Q: What are the target and the starting design?
The target, NACHT, LRR and PYD domains-containing protein 12-like, possibly a single domain of it: MLQMSEEPLDELNAMKYNTSYEGRRRLIPAVINCRKALFSGCNLSDQHCEIVSSALQSSNCVLRELDLSNNDLQDSGVKFISDGLKNPNCQLQILRY
The starting nanobody: QVQLQESGGGLVQAGGSLRLSCAASGSTFKFYEVGWYRQAPGKQRELVAHSEDPGEPDYADSVKGRFTISRDNAKNTVYLQMNSLKPEDTAVYYCNAALRNGEGTLIIYWGQGTQVTVSS

Co-folded model of the target and the binder:
Amino acid sequence: MLQMSEEPLDELNAMKYNTSYEGRRRLIPAVINCRKALFSGCNLSDQHCEIVSSALQSSNCVLRELDLSNNDLQDSGVKFISDGLKNPNCQLQILRY
Amino acid sequence: QVQLQESGGGLVQAGGSLRLSCAASGSTFKFYEVGWYRQAPGKQRELVAHSEDPGEPDYADSVKGRFTISRDNAKNTVYLQMNSLKPEDTAVYYCNAALRNGEGTLIIYWGQGTQVTVSS
Repeated sequence: MLQMSEEPLDELNAMKYNTSYEGRRRLIPAVINCRKALFSGCNLSDQHCEIVSSALQSSNCVLRELDLSNNDLQDSGVKFISDGLKNPNCQLQILRY
Repeated sequence: QVQLQESGGGLVQAGGSLRLSCAASGSTFKFYEVGWYRQAPGKQRELVAHSEDPGEPDYADSVKGRFTISRDNAKNTVYLQMNSLKPEDTAVYYCNAALRNGEGTLIIYWGQGTQVTVSS
């Protein structure tokens, strides 16, 4: 269970929190408040990619590493992520998809 | 560790041209996505040109028709050809690139920047 704190999380690994895809996907908005976010194999949709993209464009986002591998993001999902990466506020350093 | 190094900046008269280069040092990585950004004093960093493969390059409206991004994969180098330069183009120019490692992971690097100054 995530404990709210004044400090960003070092790592958010969706596999540690829930056995269901839905429970894991509900963690997507938290990527803005962590340095490393692991969402491999979470059956993510392009709507989740849109949330991630919005976070990447925020100057408040501390995310440095993101794993979206093993999700069928489709062209629209990939486009959302690409738009986020282009934003000058994006601080991401490592990306898997 | 891979580093991106920009070069080719300098002082140029309005209407002139410069070609910026961005080279990845000592790397066998391939450029996947590359972009040129600029930041003028007192302003936010902005996207100037972006290239991904596959796809057509994307440019800021203020530079369309004057600037061209290109790649030379054999040299691990990306270029920005800047023609018809205007004083408004004065800024530090940064390259940003996503490079694919041997495991297929994209690692994203920023260069240290090169100054372009366009005098009127």

A: All structures and binding effects here are predicted by computation rather than measured in a laboratory. Residues are numbered sequentially along each chain, not by an antibody scheme.

The nanobody's CDR3 lies along the target's C-terminal stretch, with L106 and I108 making backbone hydrogen bonds to target L95 and Q93. In CDR2, E52, H50 and D58 meet a target helix at S82 and K86. Framework residues Y37 and R45 rest against target P88, and Y32 in CDR1 reaches target Y97. Every mutation is in the nanobody, and each design is compared with the baseline, the best design so far.

Q: What does Y32->L + L106->R + I107->V + I108->V do?

A: Y32 hydrogen-bonds to target Y97, L106 lies against L95 and Y97, I107 grazes Q93, and I108 contacts L92 and Q93. Predicted affinity falls, and no reliable pose emerges. Putting a charge at the hydrophobic 106 contact may contribute, but the mutations cannot be separated.

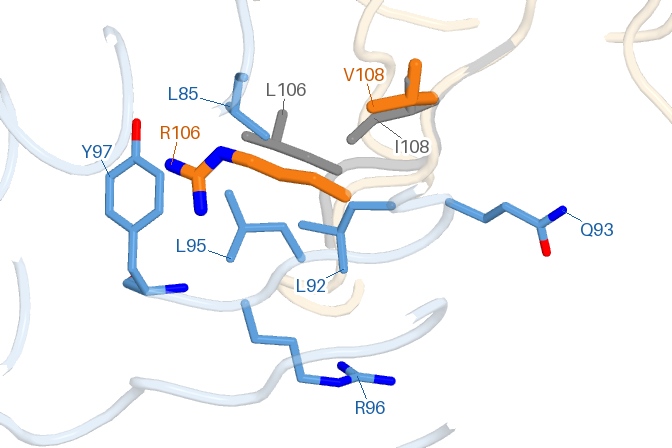
L106->R and I108->V near target L92, Q93, L95 and Y97, overlaid on the baseline pose, with old side chains gray, new ones orange and target residues blue. Dashes in these pictures mark polar contacts in a single prediction; the text follows the consensus of the predictions, so the two can differ.

Q: How about E33->D + T105->N + L106->D + I108->M?

A: E33 brushes target S82 and L85, T105 hydrogen-bonds to R96, and L106 and I108 pair with the terminal stretch. The set is predicted to weaken binding. Its placement is uncertain, though aspartate seems a poor substitute for leucine beside target L95.

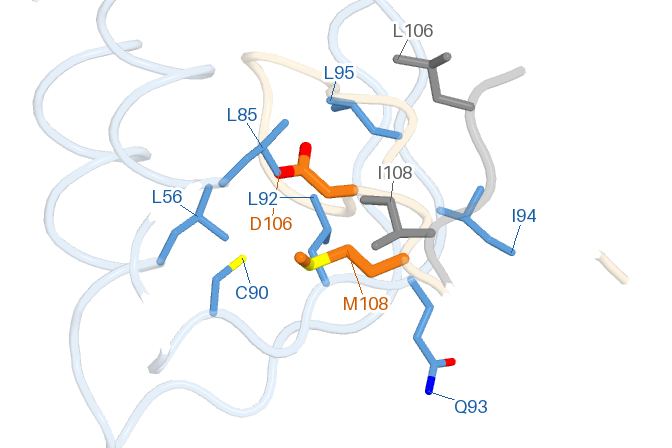
I108->M and L106->D overlaid on the baseline pose near target L85, L92 and L95.

Q: And L106->Y alone?

A: The leucine sits against target L95 and Y97. With tyrosine, predicted affinity falls and the model cannot settle on a pose. Perhaps this nonpolar spot has trouble accommodating a hydroxyl at the tip of a ring.

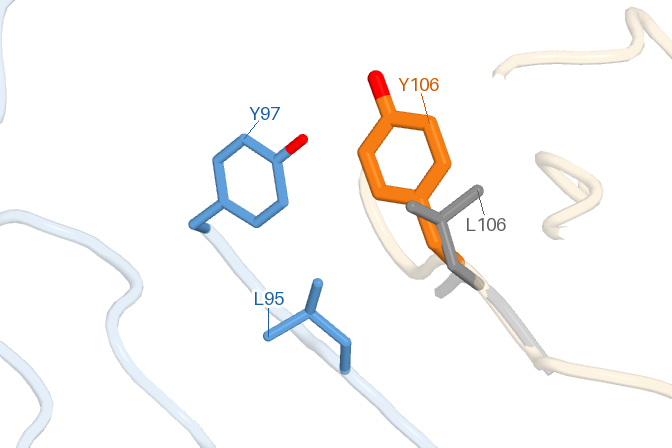
L106->Y beside target L95 and Y97.

Q: What happens with H50->Q?

A: H50 rests against target K86. The mutation is predicted to weaken binding, leaving no trustworthy pose. The flat ring may support the lysine's long side chain better than a flexible amide does.

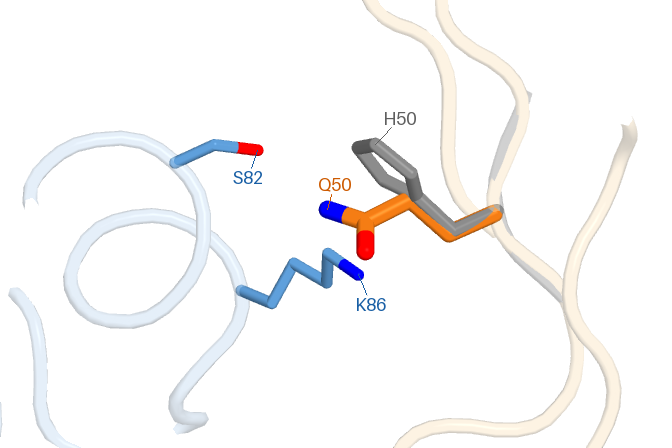
H50->Q overlaid on the baseline pose near target S82 and K86.

Q: What about Y32->W + D58->V + T105->P + I107->T?

A: Y32 and T105 hydrogen-bond to target Y97 and R96, D58 forms a salt bridge with K86, and I107 skims Q93. Predicted affinity falls, with no dependable structure to inspect. Proline might distort CDR3 beside its paired segment, though any of the mutations could be responsible.

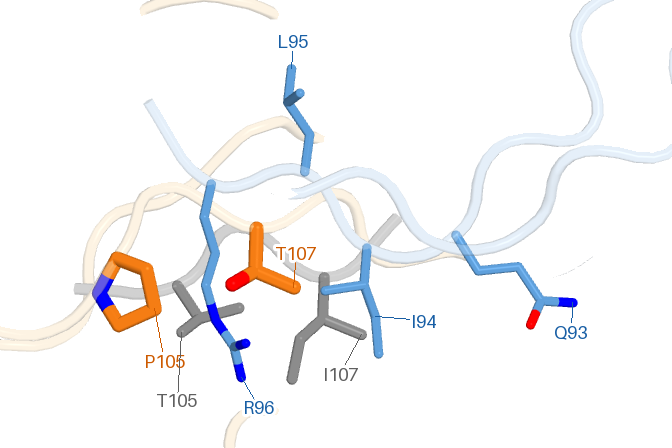
T105->P and I107->T near target Q93, I94, L95 and R96.

Q: How does L106->F fare?

A: It replaces the leucine touching target L95 and Y97, and predicted affinity holds steady. Phenylalanine keeps those contacts and the backbone bond, while neighboring I107 gains contact with target I94. A ring evidently fits, which points to the hydroxyl as tyrosine's problem. The starting design remains the baseline.

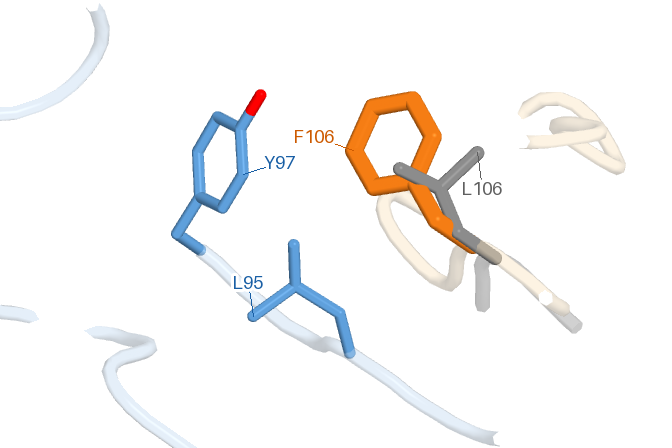
L106->F beside target L95 and Y97.

Q: What does E33->Q do?

A: E33, in CDR1, only brushes target S82 and L85. Predicted affinity rises sharply, and this becomes the baseline. Glutamine hydrogen-bonds to the backbone and side chain of S82 and nestles against L85. The amide can donate hydrogen bonds, but simply removing a negative charge from against the helix may be the main benefit.

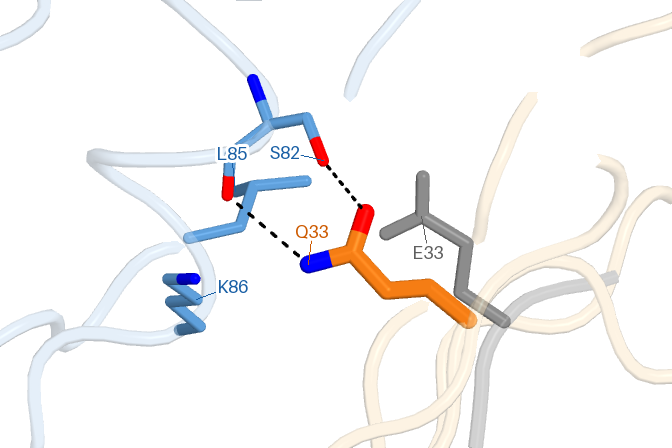
E33->Q beside target S82, L85 and K86.

Q: And Y32->R + T105->S + L106->W + I108->F?

A: Y32 bonds to target Y97, T105 touches R96, and L106 and I108 pair with L95 and Q93. Together these are predicted to weaken binding greatly. The pairing slips by two residues, so W106 bonds to target Y97 and F108 to L95. R32 moves to target V78, and the framework loses its contact with P88. The larger rings may not fit the original alignment.

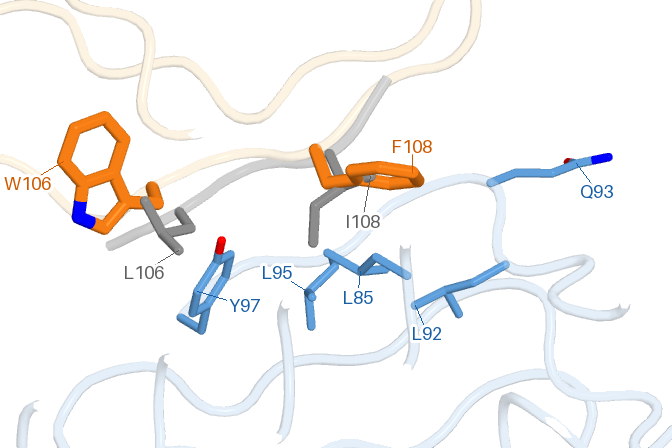
I108->F and L106->W near target L85, L95 and Y97, with the old binder overlaid on the new pose.

Q: What about I107->L?

A: I107 makes only glancing contact with target Q93. Predicted affinity is essentially unchanged. Leucine reaches target I94, and G104 gains a backbone bond to Y97, but these contacts bring no evident benefit, so the baseline keeps isoleucine.

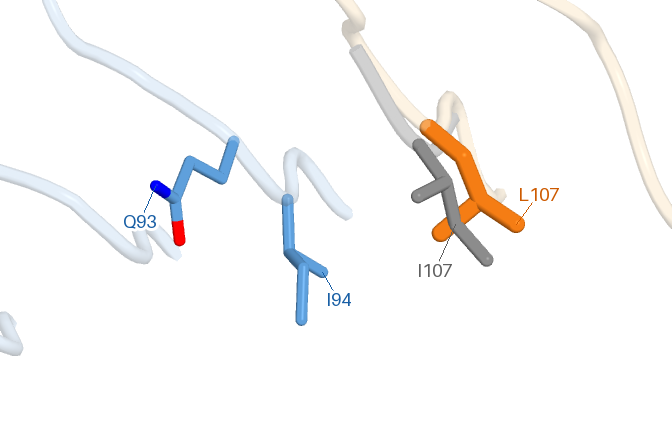
I107->L beside target Q93 and I94.

Q: What happens with Q33->S?

A: Q33 hydrogen-bonds to target S82 and touches L85. Serine leaves predicted affinity about the same, despite making no lasting contact with the target. This suggests that the earlier gain came largely from losing glutamate's charge. Q33 stays in the baseline.

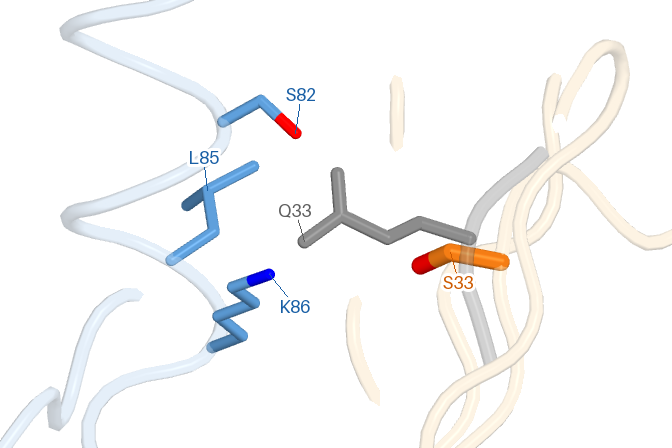
Q33->S near target S82, L85 and K86.

Q: And D58->T?

A: D58 forms the salt bridge with target K86. Predicted affinity hardly moves, and the mutation is not kept. Threonine has no stable target contact, so the bridge appears dispensable, perhaps because water competes well for both charges.

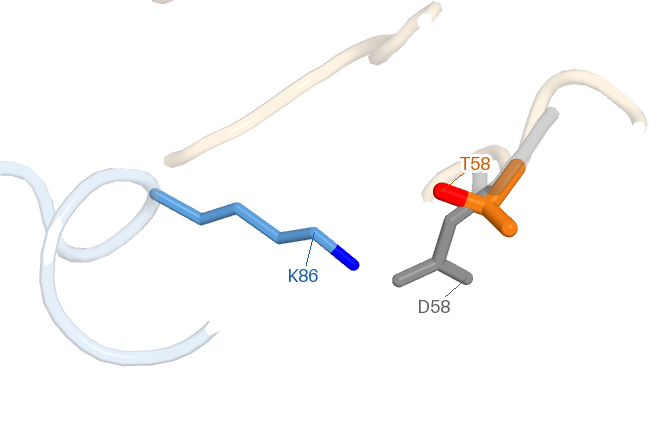
D58->T near target K86.

Q: How does E52->L fare?

A: E52 hydrogen-bonds to target S82. Leucine is predicted to weaken binding. It merely grazes S82, and new CDR3 contacts with target Y97 and I94 do not compensate. A polar group probably suits this spot, which lies near target K79 as well as the serine.

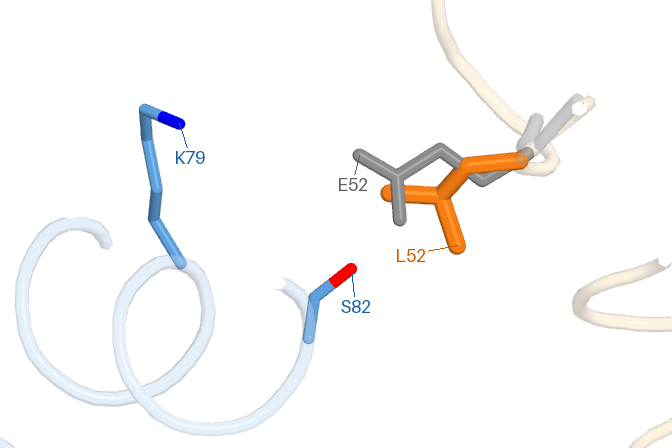
E52->L near target K79 and S82.

Q: What does G104->R do?

A: G104, in CDR3, has no consistent target contact. Predicted affinity rises, making this the new baseline. R104 lies against target Y97 and hydrogen-bonds to its backbone, extending the pairing between the chains. Nanobody R100 also bonds to Y97, while L47 and I108 gain contact with target K86 and I94. Some contacts go, including Y32's bond to Y97 and Q33's to the S82 side chain.

Backbone pairing at 104 has already appeared without a gain, so the arginine side chain probably matters. It can cover the tyrosine ring, and its charge may suit the end of the target chain.

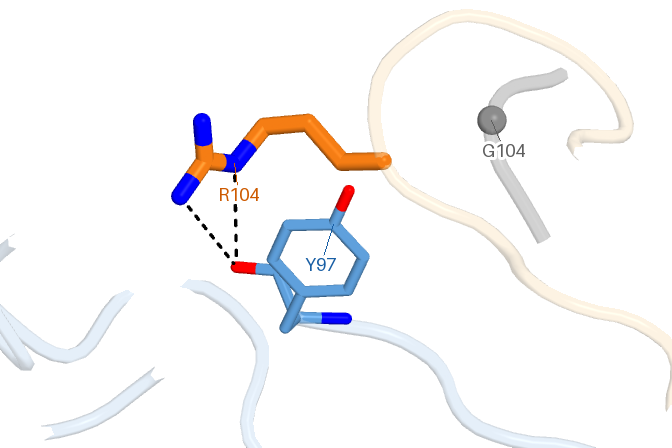
G104->R beside target Y97.

Q: And G102->S?

A: G102 does not engage the target, and the mutation has no clear effect on predicted affinity. Serine stays clear too, although I108 loses contact with target I94. This loop position seems to tolerate a small side chain, and the baseline is unchanged.

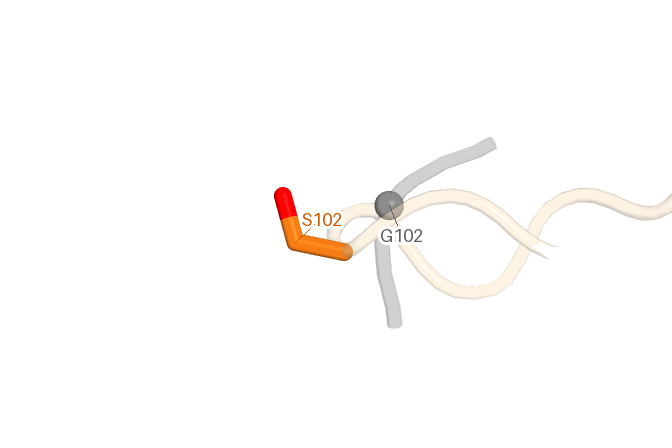
G102->S, with no target residue close enough to draw.

Q: What about E52->K + R100->I + T105->A + L106->G?

A: In this baseline, E52 forms a salt bridge with target K79, R100 bonds to Y97, T105 skims L95 through Y97, and L106 lies against L95 and Y97. Predicted affinity falls steeply, and no credible pose remains. Lysine could repel target K79, and glycine removes a hydrophobic side chain while loosening the backbone, but their shares are unknown.

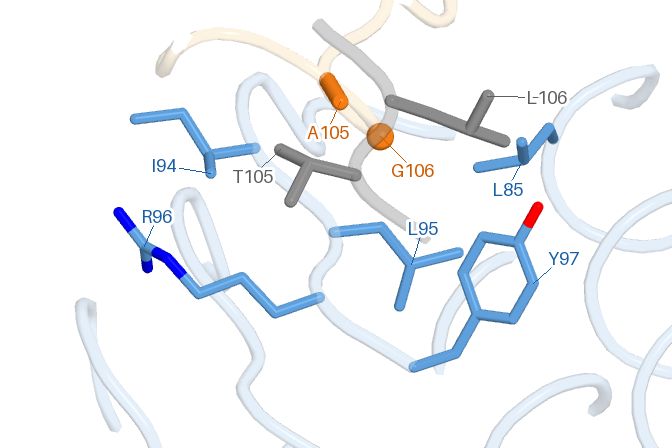
L106->G and T105->A overlaid on the baseline pose near target L95, R96 and Y97.

Q: What happens with P54->D?

A: P54, in CDR2, makes no regular contact with the target. Predicted affinity stays level, so proline is retained. Aspartate also remains outside the interface, which probably explains the tolerance, though Q33 loses its bond to the backbone of target S82.

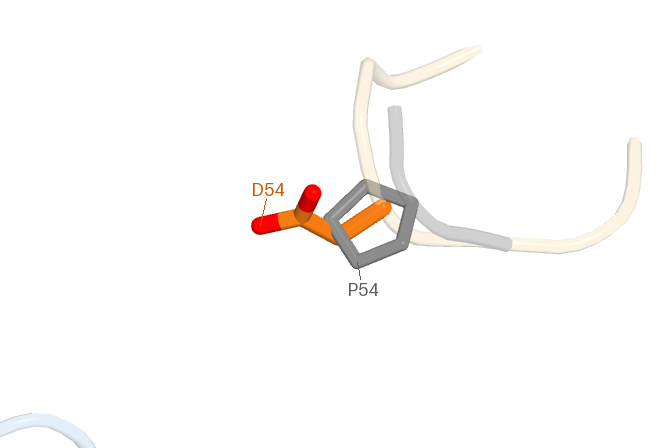
P54->D, with no target residue near enough to show.

Q: How about Q33->N + E52->W + N96->M + I107->S?

A: Q33 contacts target S82 and L85, E52 pairs with K79, the nanobody's N96 brushes L85, and I107 touches I94. The combination is predicted to weaken binding. N33 keeps similar contacts and M96 still only brushes L85. W52 leans on target K79 and S82 without a salt bridge, and S107 loses I94. Losing the acid at 52 may contribute, in line with E52->L, but is not isolated here.

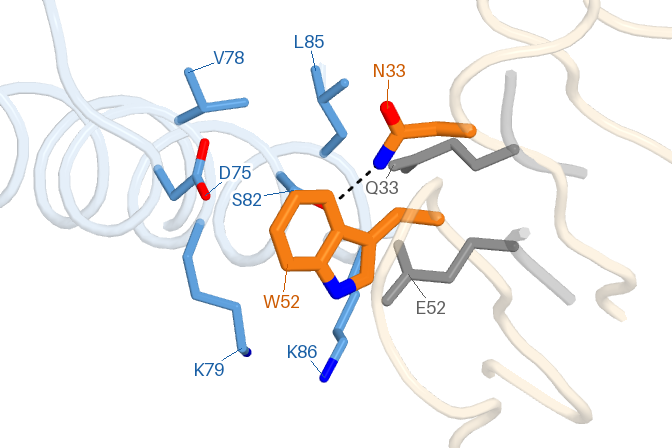
E52->W and Q33->N near target K79, S82 and L85.

Q: And Y32->R + Q33->S + L106->M + I108->F?

A: Y32 now bonds to target S82, Q33 contacts S82 and L85, L106 touches L95 and Y97, and I108 lies along L92 through I94. Predicted affinity falls a long way. R32 and S33 lose hold of the helix, M106 loses side-chain contact with target L95, and R100's bond to Y97 disappears. F108 adds contact with target L85 and L95, so touching more is not enough. Y32->R and I108->F also occur in the design whose pairing slips, making both suspects.

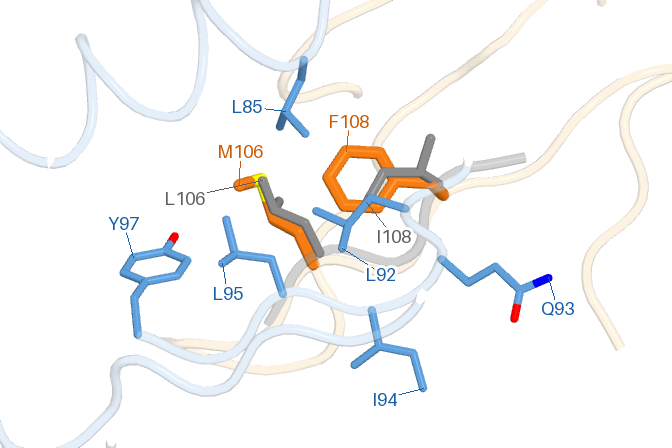
I108->F and L106->M near target L85, L92, L95 and Y97.

Q: What does K30->P + V34->A + N101->A + I107->L do?

A: K30, V34 and N101 have no persistent target contacts, while I107 rests on target I94. This set is predicted to strengthen binding and becomes the baseline. P30, A34 and A101 remain off the interface and L107 still touches I94, so the contacts do not explain the gain. I107->L alone is neutral on an earlier baseline. The others might help shape the loops, but none can be credited individually.

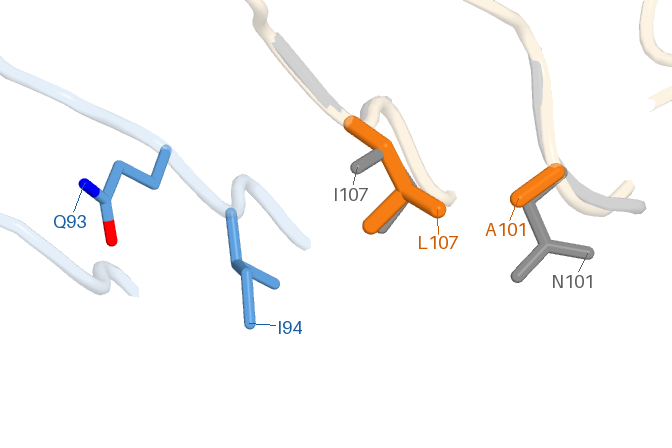
I107->L and N101->A, with target Q93 and I94.

Q: Which design is best overall?

A: That last one, carrying K30->P + E33->Q + V34->A + N101->A + G104->R + I107->L. Its predicted affinity is far above the starting design's, and its interface is modelled with confidence.
Its sequence: QVQLQESGGGLVQAGGSLRLSCAASGSTFPFYQAGWYRQAPGKQRELVAHSEDPGEPDYADSVKGRFTISRDNAKNTVYLQMNSLKPEDTAVYYCNAALRAGERTLLIYWGQGTQVTVSS

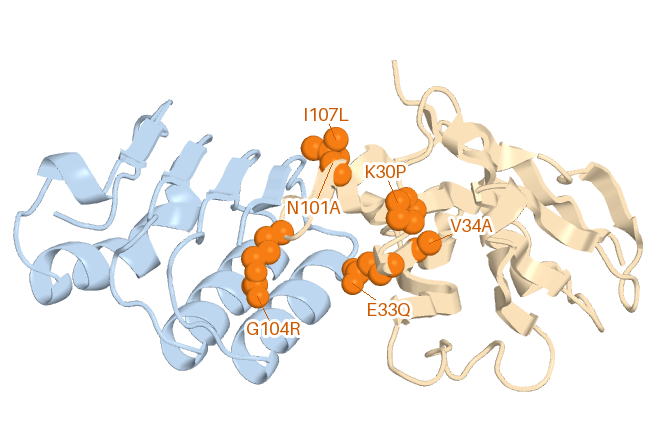
The final complex, with the target pale blue, the nanobody pale orange and side chains that differ from the start as orange spheres.

Q: What does this target want from a binder?

A: The predictions favor a CDR3 whose backbone pairs with target Q93, L95 and Y97 through nanobody positions 108, 106 and 104. They favor arginine at 104, leucine or phenylalanine at 106, and isoleucine or leucine at 107. The best design also retains I108, and R100 bonded to target Y97.

Against the target helix, they favor an uncharged residue at 33, such as glutamine or serine, histidine at 50 against K86, and glutamate at 52 near K79, even with the target's like-charged D83 close by. Y32 bonds to target S82, while Y37, R45 and W110 cover P88, though none of these is tested alone. Positions 54, 58 and 102 each tolerate the single mutation tried.

The predictions argue against glutamate at 33, glutamine at 50, leucine at 52 and tyrosine at 106. With less certainty, since the mutations come in groups, they also disfavor a charge or glycine at 106, arginine at 32 and phenylalanine at 108.